# Side-chain substitutions in a minibinder against Nitrospirota acylphosphatase

This site on acylphosphatase from Nitrospirota posed a mixed chemical problem. A glycine-rich loop exposed polar backbone beside an arginine-bearing helix, while prolines, aliphatic side chains and aromatic rings lay nearby. A binder had to fit this uneven surface and compensate for the water it displaced from polar groups.

Target sequence: MTDSTDPATVRATISVAGRVQGVGYRAFALRVAAARGLRGTVRNLDDGRVELDVEGPKERIESLLNDLRTGPPAARVTDVRIEWGRATGRFSDFRISYEGGA

Starting design, a helical minibinder of 81 residues: MSIRALIKDIENLVNFIKEMVESGDRSEEAKEGVGYSVGDIEADLDSFRELVEEGKVTEAQYRRVMELESLMKSYVKEFFQ

In silico complex, binder last:
Amino acid sequence: MTDSTDPATVRATISVAGRVQGVGYRAFALRVAAARGLRGTVRNLDDGRVELDVEGPKERIESLLNDLRTGPPAARVTDVRIEWGRATGRFSDFRISYEGGA
Amino acid sequence: MSIRALIKDIENLVNFIKEMVESGDRSEEAKEGVGYSVGDIEADLDSFRELVEEGKVTEAQYRRVMELESLMKSYVKEFFQ
């Protein structure tokens, strides 16, 4: 079992703004995060943003940020903000969620 | 997320797929975009079914979402034919 408390593992809360809902953004985020072995959640926020709560190696999260700035074909990303934090180790995979990070 | 917001998200996603059908673009990039939109619709439909089980959905809302699912399936079939 992968130890999510590995010192190289960090947490990021990522906020994405723009034309990012109604364009397949969450499924895109799931695919690119899972392909990088990252764990966490992605969800739509009521204010039109998309939020990710992600854990994994910092370098892989930084690579994910590049993917998120692009988004799926129909997306128009105007802002990506990141808040770094301490990994919790509570995620076993990456999922689309409709509630705050679980 | 409110039920109205959930239905609006499904409406927007279905409309995107419709626009892709009408555009005629069938590149691998377009196929990926439609696939991602279907993925989001499926996640929204899962949430909607949970709300139905909890008794939180009106009959009109139920009919609307069933219409949207049917439209999505029709547009997806046309897109990939």

All structures and outcomes described here were computational predictions, and none was tested experimentally. Each variant was made from, and compared with, the best design up to that point, called the working design. Substituted positions always refer to the binder.

## 1. M to R at position 1 and S to W at position 37

In the starting design, the N-terminal M1 rested on target Y98, while S37 in the second helix only grazed target V23 and G24. Replacing both was predicted to weaken binding greatly, and the starting design was retained.

R1 found no steady partner. W37 lay against target V23 and A74 and hydrogen-bonded to the V23 backbone, but the binder shifted and its E29 lost contact with target P73. The indole may have been too bulky, although the arginine could also have been responsible.

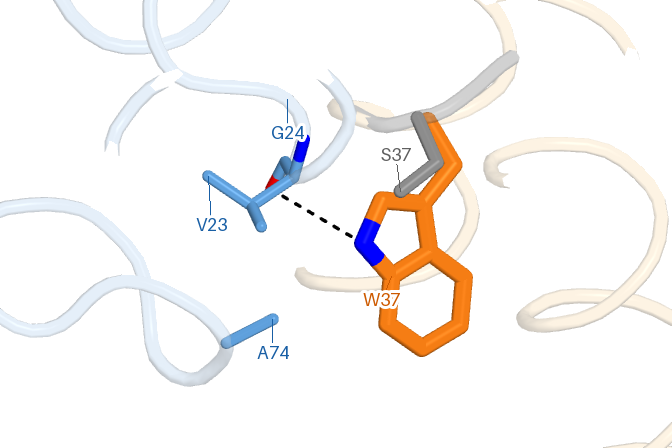
S to W at position 37 near target V23, G24 and A74, with the old side chain gray, the new one orange and target residues blue. Only one of the repeated predictions is pictured each time, with dashes for its possible hydrogen bonds; the description keeps to bonds found in a majority of the models.

## 2. A to Y at position 43

The small A43 in the second helix touched only target I96. With tyrosine there, predicted binding was stronger, and this variant became the working design.

Y43 kept the I96 contact, reached target L30 and hydrogen-bonded through its own backbone to target Y98. Elsewhere, binder M1 gained a backbone-to-backbone hydrogen bond with Y98, while binder D40 lost its bond to the backbone of target R26. The ring probably helped by covering nonpolar surface that a methyl group could not reach.

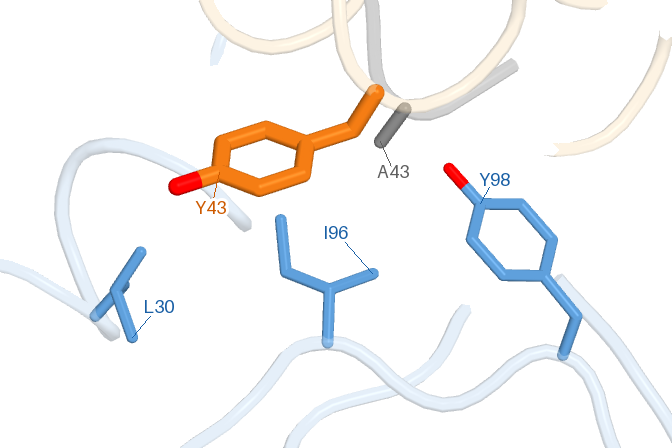
A to Y at position 43, with target L30, I96 and Y98.

## 3. D to T at position 44

D44, in the second helix, formed a salt bridge with target R26 and lay against target Y98, with which it also made hydrogen bonds. The threonine variant was less likely to bind, by the model, and was set aside.

T44 preserved the Y98 interactions but not the salt bridge. Binder L6 also lost contact with Y98, and binder D9 lost a hydrogen bond to target N44. A neutral hydroxyl apparently could not replace a negative charge beside the arginine.

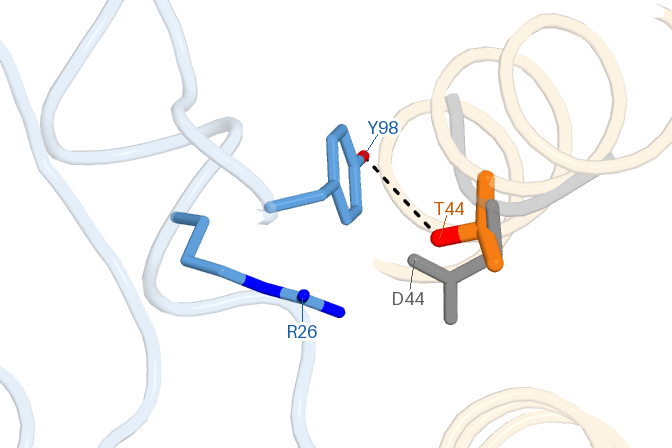
D to T at position 44, with target R26 and Y98.

## 4. M to L at position 1 and D to E at position 40

M1 made backbone-to-backbone hydrogen bonds with target Y98 and G101 and touched G101 and A102. D40, midway along the second helix, sat against target G24 and R26, accepted hydrogen bonds from the G24 and A27 backbone and formed a salt bridge with R26. Predicted binding was much weaker after the two substitutions, so neither was kept.

L1 touched only Y98. E40 retained the salt bridge, but bonded to the backbone of G24 and R26 instead of G24 and A27. Its extra methylene may have misplaced the carboxylate, though this variant did not separate the two changes.

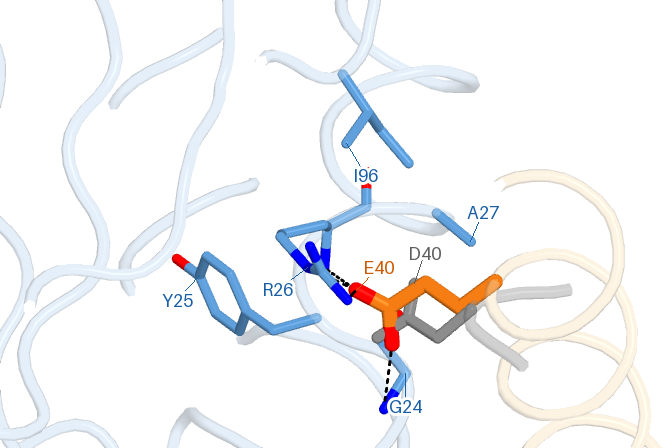
D to E at position 40, with target G24, Y25, R26 and A27.

## 5. D to W at positions 9 and 40

Both aspartates paired with target R26. D9, in the first helix, also hydrogen-bonded to target N44, while D40 engaged the target backbone. By the model, the double tryptophan variant was far less likely to bind, and it was discarded.

No reliable arrangement of the complex emerged, so new contacts could not be assigned. Lost negative charge and added bulk were both plausible causes.

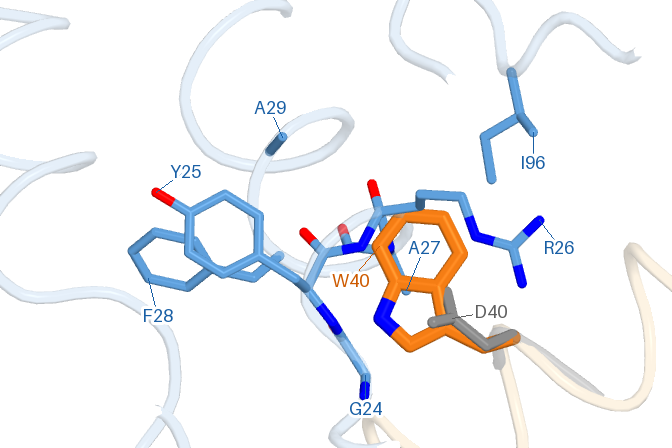
D to W at position 40, laid onto the working design's pose beside target G24 through A29.

## 6. D to R at position 40

This substitution changed D40 alone, reversing the charge that faced target R26 and the backbone of G24 and A27. It was predicted to weaken binding sharply, and the aspartate stayed.

The binder could not be placed with confidence. A long, positive side chain would probably be repelled by R26, and it could not accept hydrogen bonds from backbone amides as the carboxylate had.

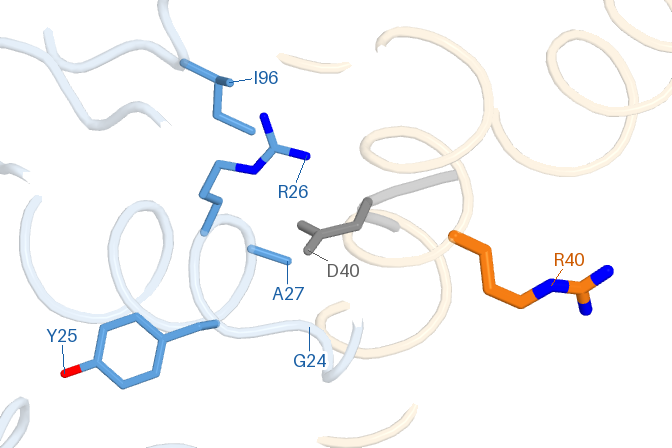
D to R at position 40, with target G24, R26 and A27.

## 7. D to M at position 44 and S to F at position 47

D44 linked target R26 and Y98, and S47, a helical turn farther along, also touched Y98. Making both nonpolar left predicted binding far weaker, and the working design was unchanged.

M44 and F47 both lay against Y98, but the salt bridge disappeared, as did the contacts of binder L6 with Y98 and binder E29 with target P73. As in variant 3, loss of the charge at position 44 was a likely cause, although the phenylalanine's share was unknown.

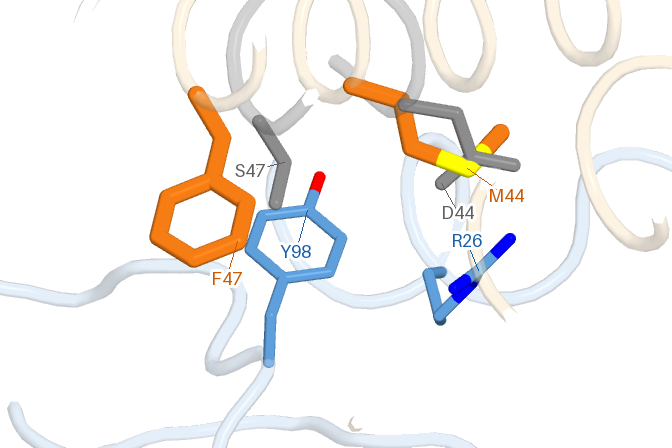
D to M at position 44 and S to F at position 47, with target R26 and Y98.

## 8. Y to M at position 36 and S to V at position 47

From the second helix, Y36 spread across target G24, A27, F28, R31, P72 and P73, while S47 touched target Y98. The model rated this variant much less likely to bind, and it was dropped.

V47 still met Y98, and M36 kept the tyrosine's other partners but lost both prolines. Aromatic rings stack well against proline, so that loss may have mattered, though a cost from valine, a poor helix former, was also possible.

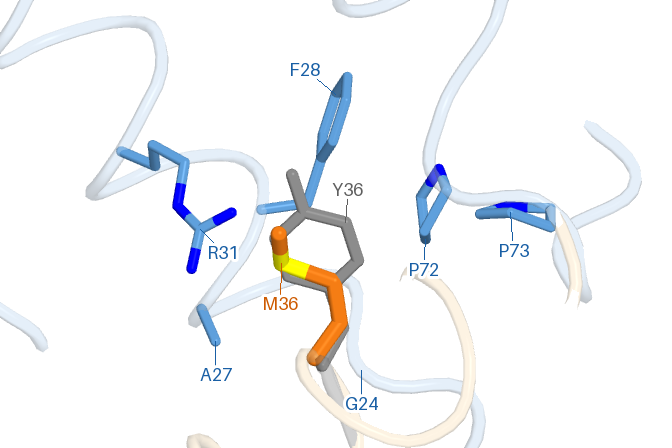
Y to M at position 36, with target F28, R31, P72 and P73.

## 9. M to L at position 1 and D to S at position 9

M1 held the target's C-terminal segment at Y98, G101 and A102, and D9 interacted with target R26 and N44. Predicted binding was about the same after both substitutions, and the working design was retained.

L1 touched only Y98, and S9 made a hydrogen bond to R26 in place of the salt bridge. Neither original side chain therefore seemed essential. Tolerance of leucine here also pointed to the glutamate as the likelier problem in variant 4.

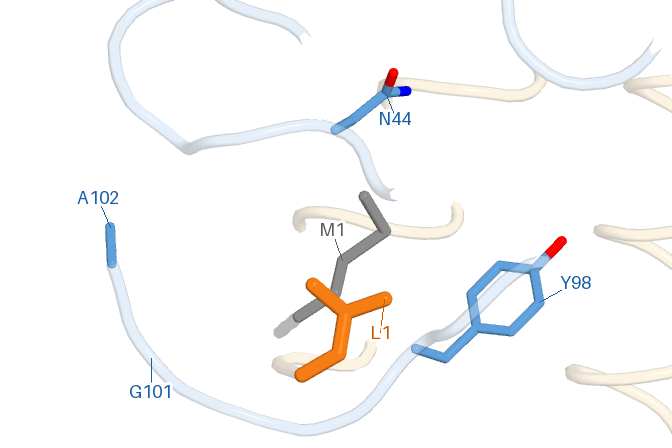
M to L at position 1, with target N44, Y98, G101 and A102.

## 10. E to S at position 29

E29, near the beginning of the second helix, leaned on target P73. Serine left predicted binding essentially unchanged and was not adopted.

S29 scarcely reached the proline, which suggested that this peripheral contact contributed little.

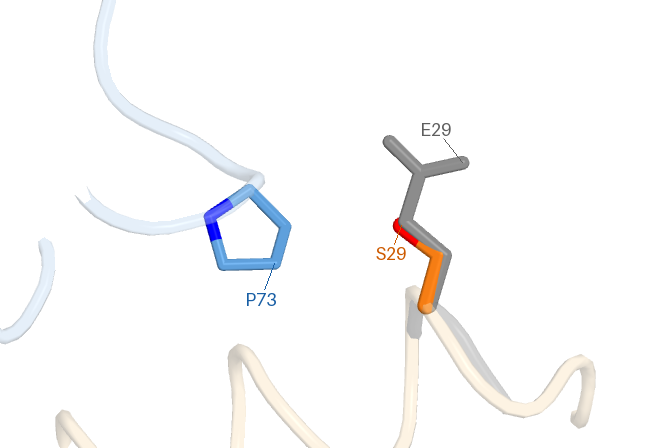
E to S at position 29, with target P73.

## 11. E to K at position 29 and D to S at position 40

E29 touched target P73, while D40 engaged target G24, R26 and A27. Together these substitutions were predicted to weaken binding severely, and both were rejected.

K29 maintained the proline contact. S40 kept only the hydrogen bond to the A27 backbone, losing G24 and the salt bridge. Those losses offered the readier explanation, although the added positive charge at position 29 was not tested alone.

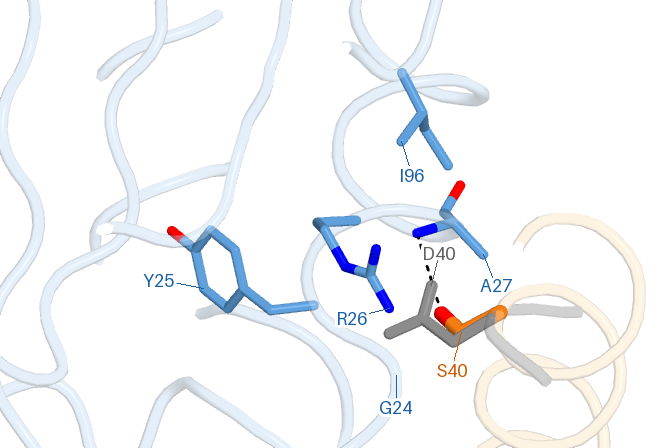
D to S at position 40, with target G24, R26 and A27.

## 12. L to F at position 13 and D to S at position 40

L13 in the first helix rested on target G22, close to where D40 met target G24, R26 and A27. This variant was far less likely to bind, by the model, and was not carried forward.

Its placement was too uncertain for contacts to be read. Removal of the carboxylate could have accounted for the result, leaving the effect of the larger F13 unresolved.

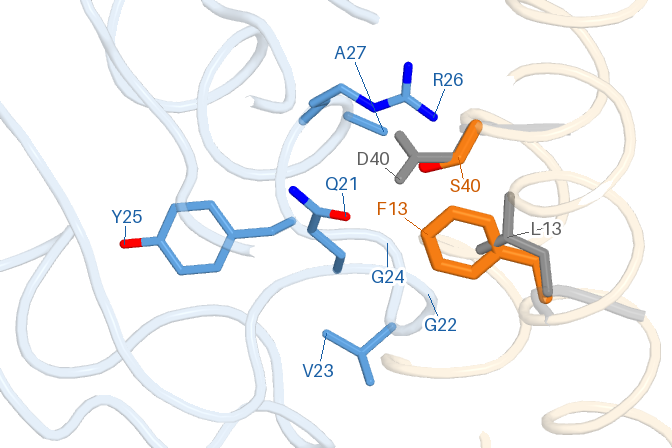
L to F at position 13 and D to S at position 40, laid onto the working design's pose beside target Q21 through A27.

## 13. E to K at position 19 and D to A at position 40

E19 in the first helix had no lasting contact with the target, whereas D40 bridged target R26 and the neighboring backbone. Predicted binding became much weaker, so the working design stood.

The model gave no dependable geometry for the complex. Alanine could supply neither charge nor side-chain hydrogen bonds, making it the probable cause, though a longer-range effect of K19 was not excluded.

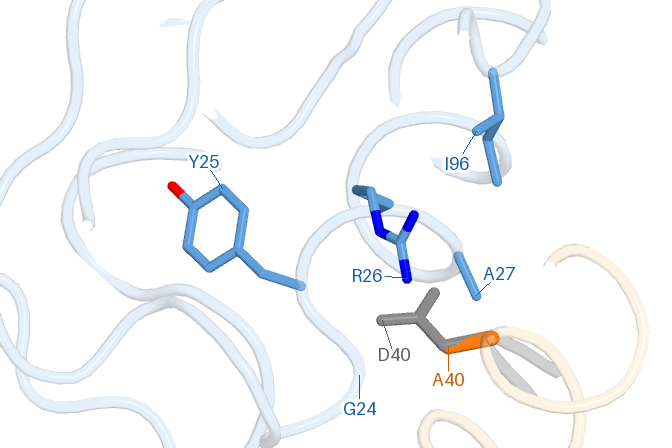
D to A at position 40, laid onto the working design's pose beside target G24, R26 and A27.

## 14. M to R at position 1 and E to D at position 29

M1 lay along target Y98, G101 and A102, and E29 met target P73. The pair of substitutions was predicted to weaken binding greatly and was discarded.

R1 lost the backbone hydrogen bonds, instead touching target N44 and Y98 and forming a salt bridge with target D46. D29 only brushed P73. These contacts did not readily explain the result, since similar losses were tolerated in variants 9 and 10. Arginine at position 1, shared with variant 1, was suspect but never isolated.

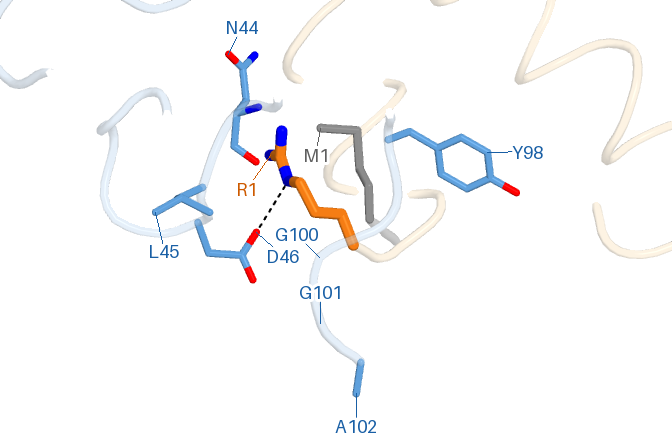
M to R at position 1, with target N44, D46, Y98 and G101.

## 15. G to M at position 33 and Y to M at position 43

G33 in the second helix made only glancing contact with target P73, while Y43 covered target L30 and I96. With methionine at both positions, predicted binding was far weaker, and neither was kept.

M33 reached target P73 and A74. M43 retained I96 and its backbone hydrogen bond to target Y98 but, like the original alanine, missed L30. This was consistent with a benefit from the ring, although crowding at position 33 could also have contributed.

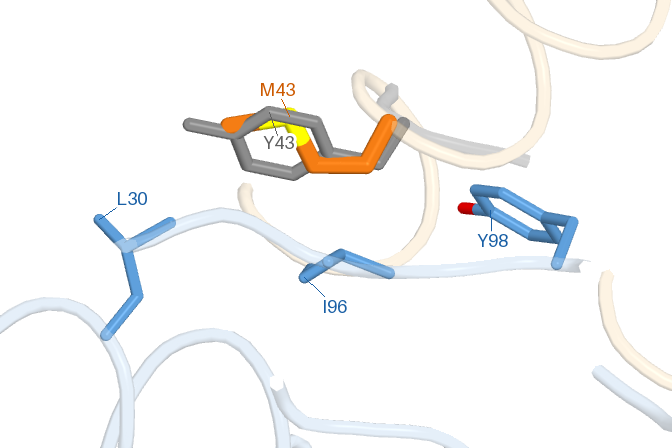
Y to M at position 43, with target L30, I96 and Y98.

## 16. S to V at position 37 and S to Y at position 47

S37 lay at the fringe of target V23 and G24, and S47 touched target Y98. Replacing the two serines was predicted to strengthen binding, and this variant became the working design.

V37 settled against V23, and Y47 lay on Y98. Valine may have added nonpolar contact without the bulk of tryptophan, while tyrosine may have offered Y98 a broader surface. Neither substitution could be credited individually.

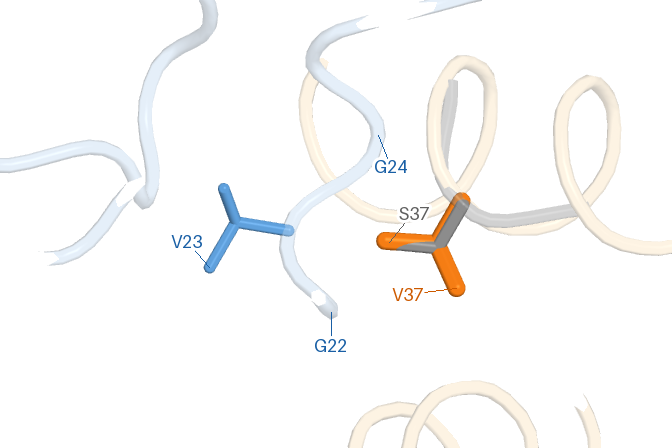
S to V at position 37, with target G22, V23 and G24.

## The best design and what the predictions favored

Variant 16 was the best overall. It differed from the starting design by V37, Y43 and Y47, had a confidently modelled interface and was predicted to bind far more strongly.

Final sequence: MSIRALIKDIENLVNFIKEMVESGDRSEEAKEGVGYVVGDIEYDLDYFRELVEEGKVTEAQYRRVMELESLMKSYVKEFFQ

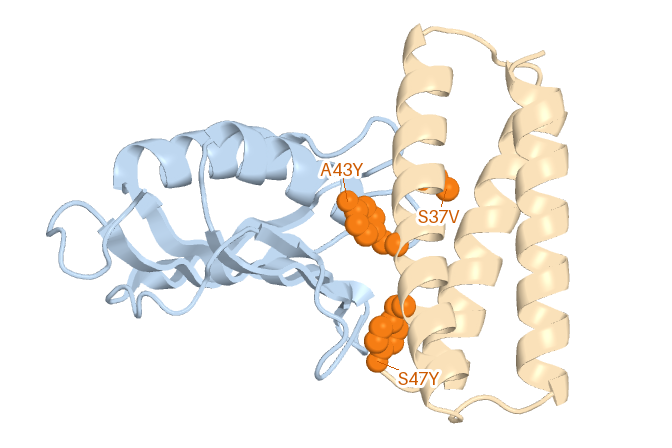
The final complex, with the target pale blue, the binder pale orange and side chains that differ from the start as orange spheres.

Above all, the predictions favored short acidic side chains around target R26. Binder D40 combined a salt bridge with hydrogen bonding to the target backbone, and every variant that replaced it fared much worse, even with glutamate. Binder D44 supplied another useful charge while also engaging target Y98.

Around this polar center, the predictions favored tyrosine at position 36 across target F28, R31, P72 and P73, and at position 43 over target L30 and I96. A compact nonpolar residue at position 37 and tyrosine at position 47 were favored as a pair. Positions 9 and 29 tolerated serine, and position 1 tolerated leucine.

The clearest things to avoid were changing the length or charge of D40 and neutralizing D44. Less certainly, because each came with another substitution, the predictions disfavored arginine at position 1, tryptophan at position 37 and methionine in place of the rings at positions 36 and 43.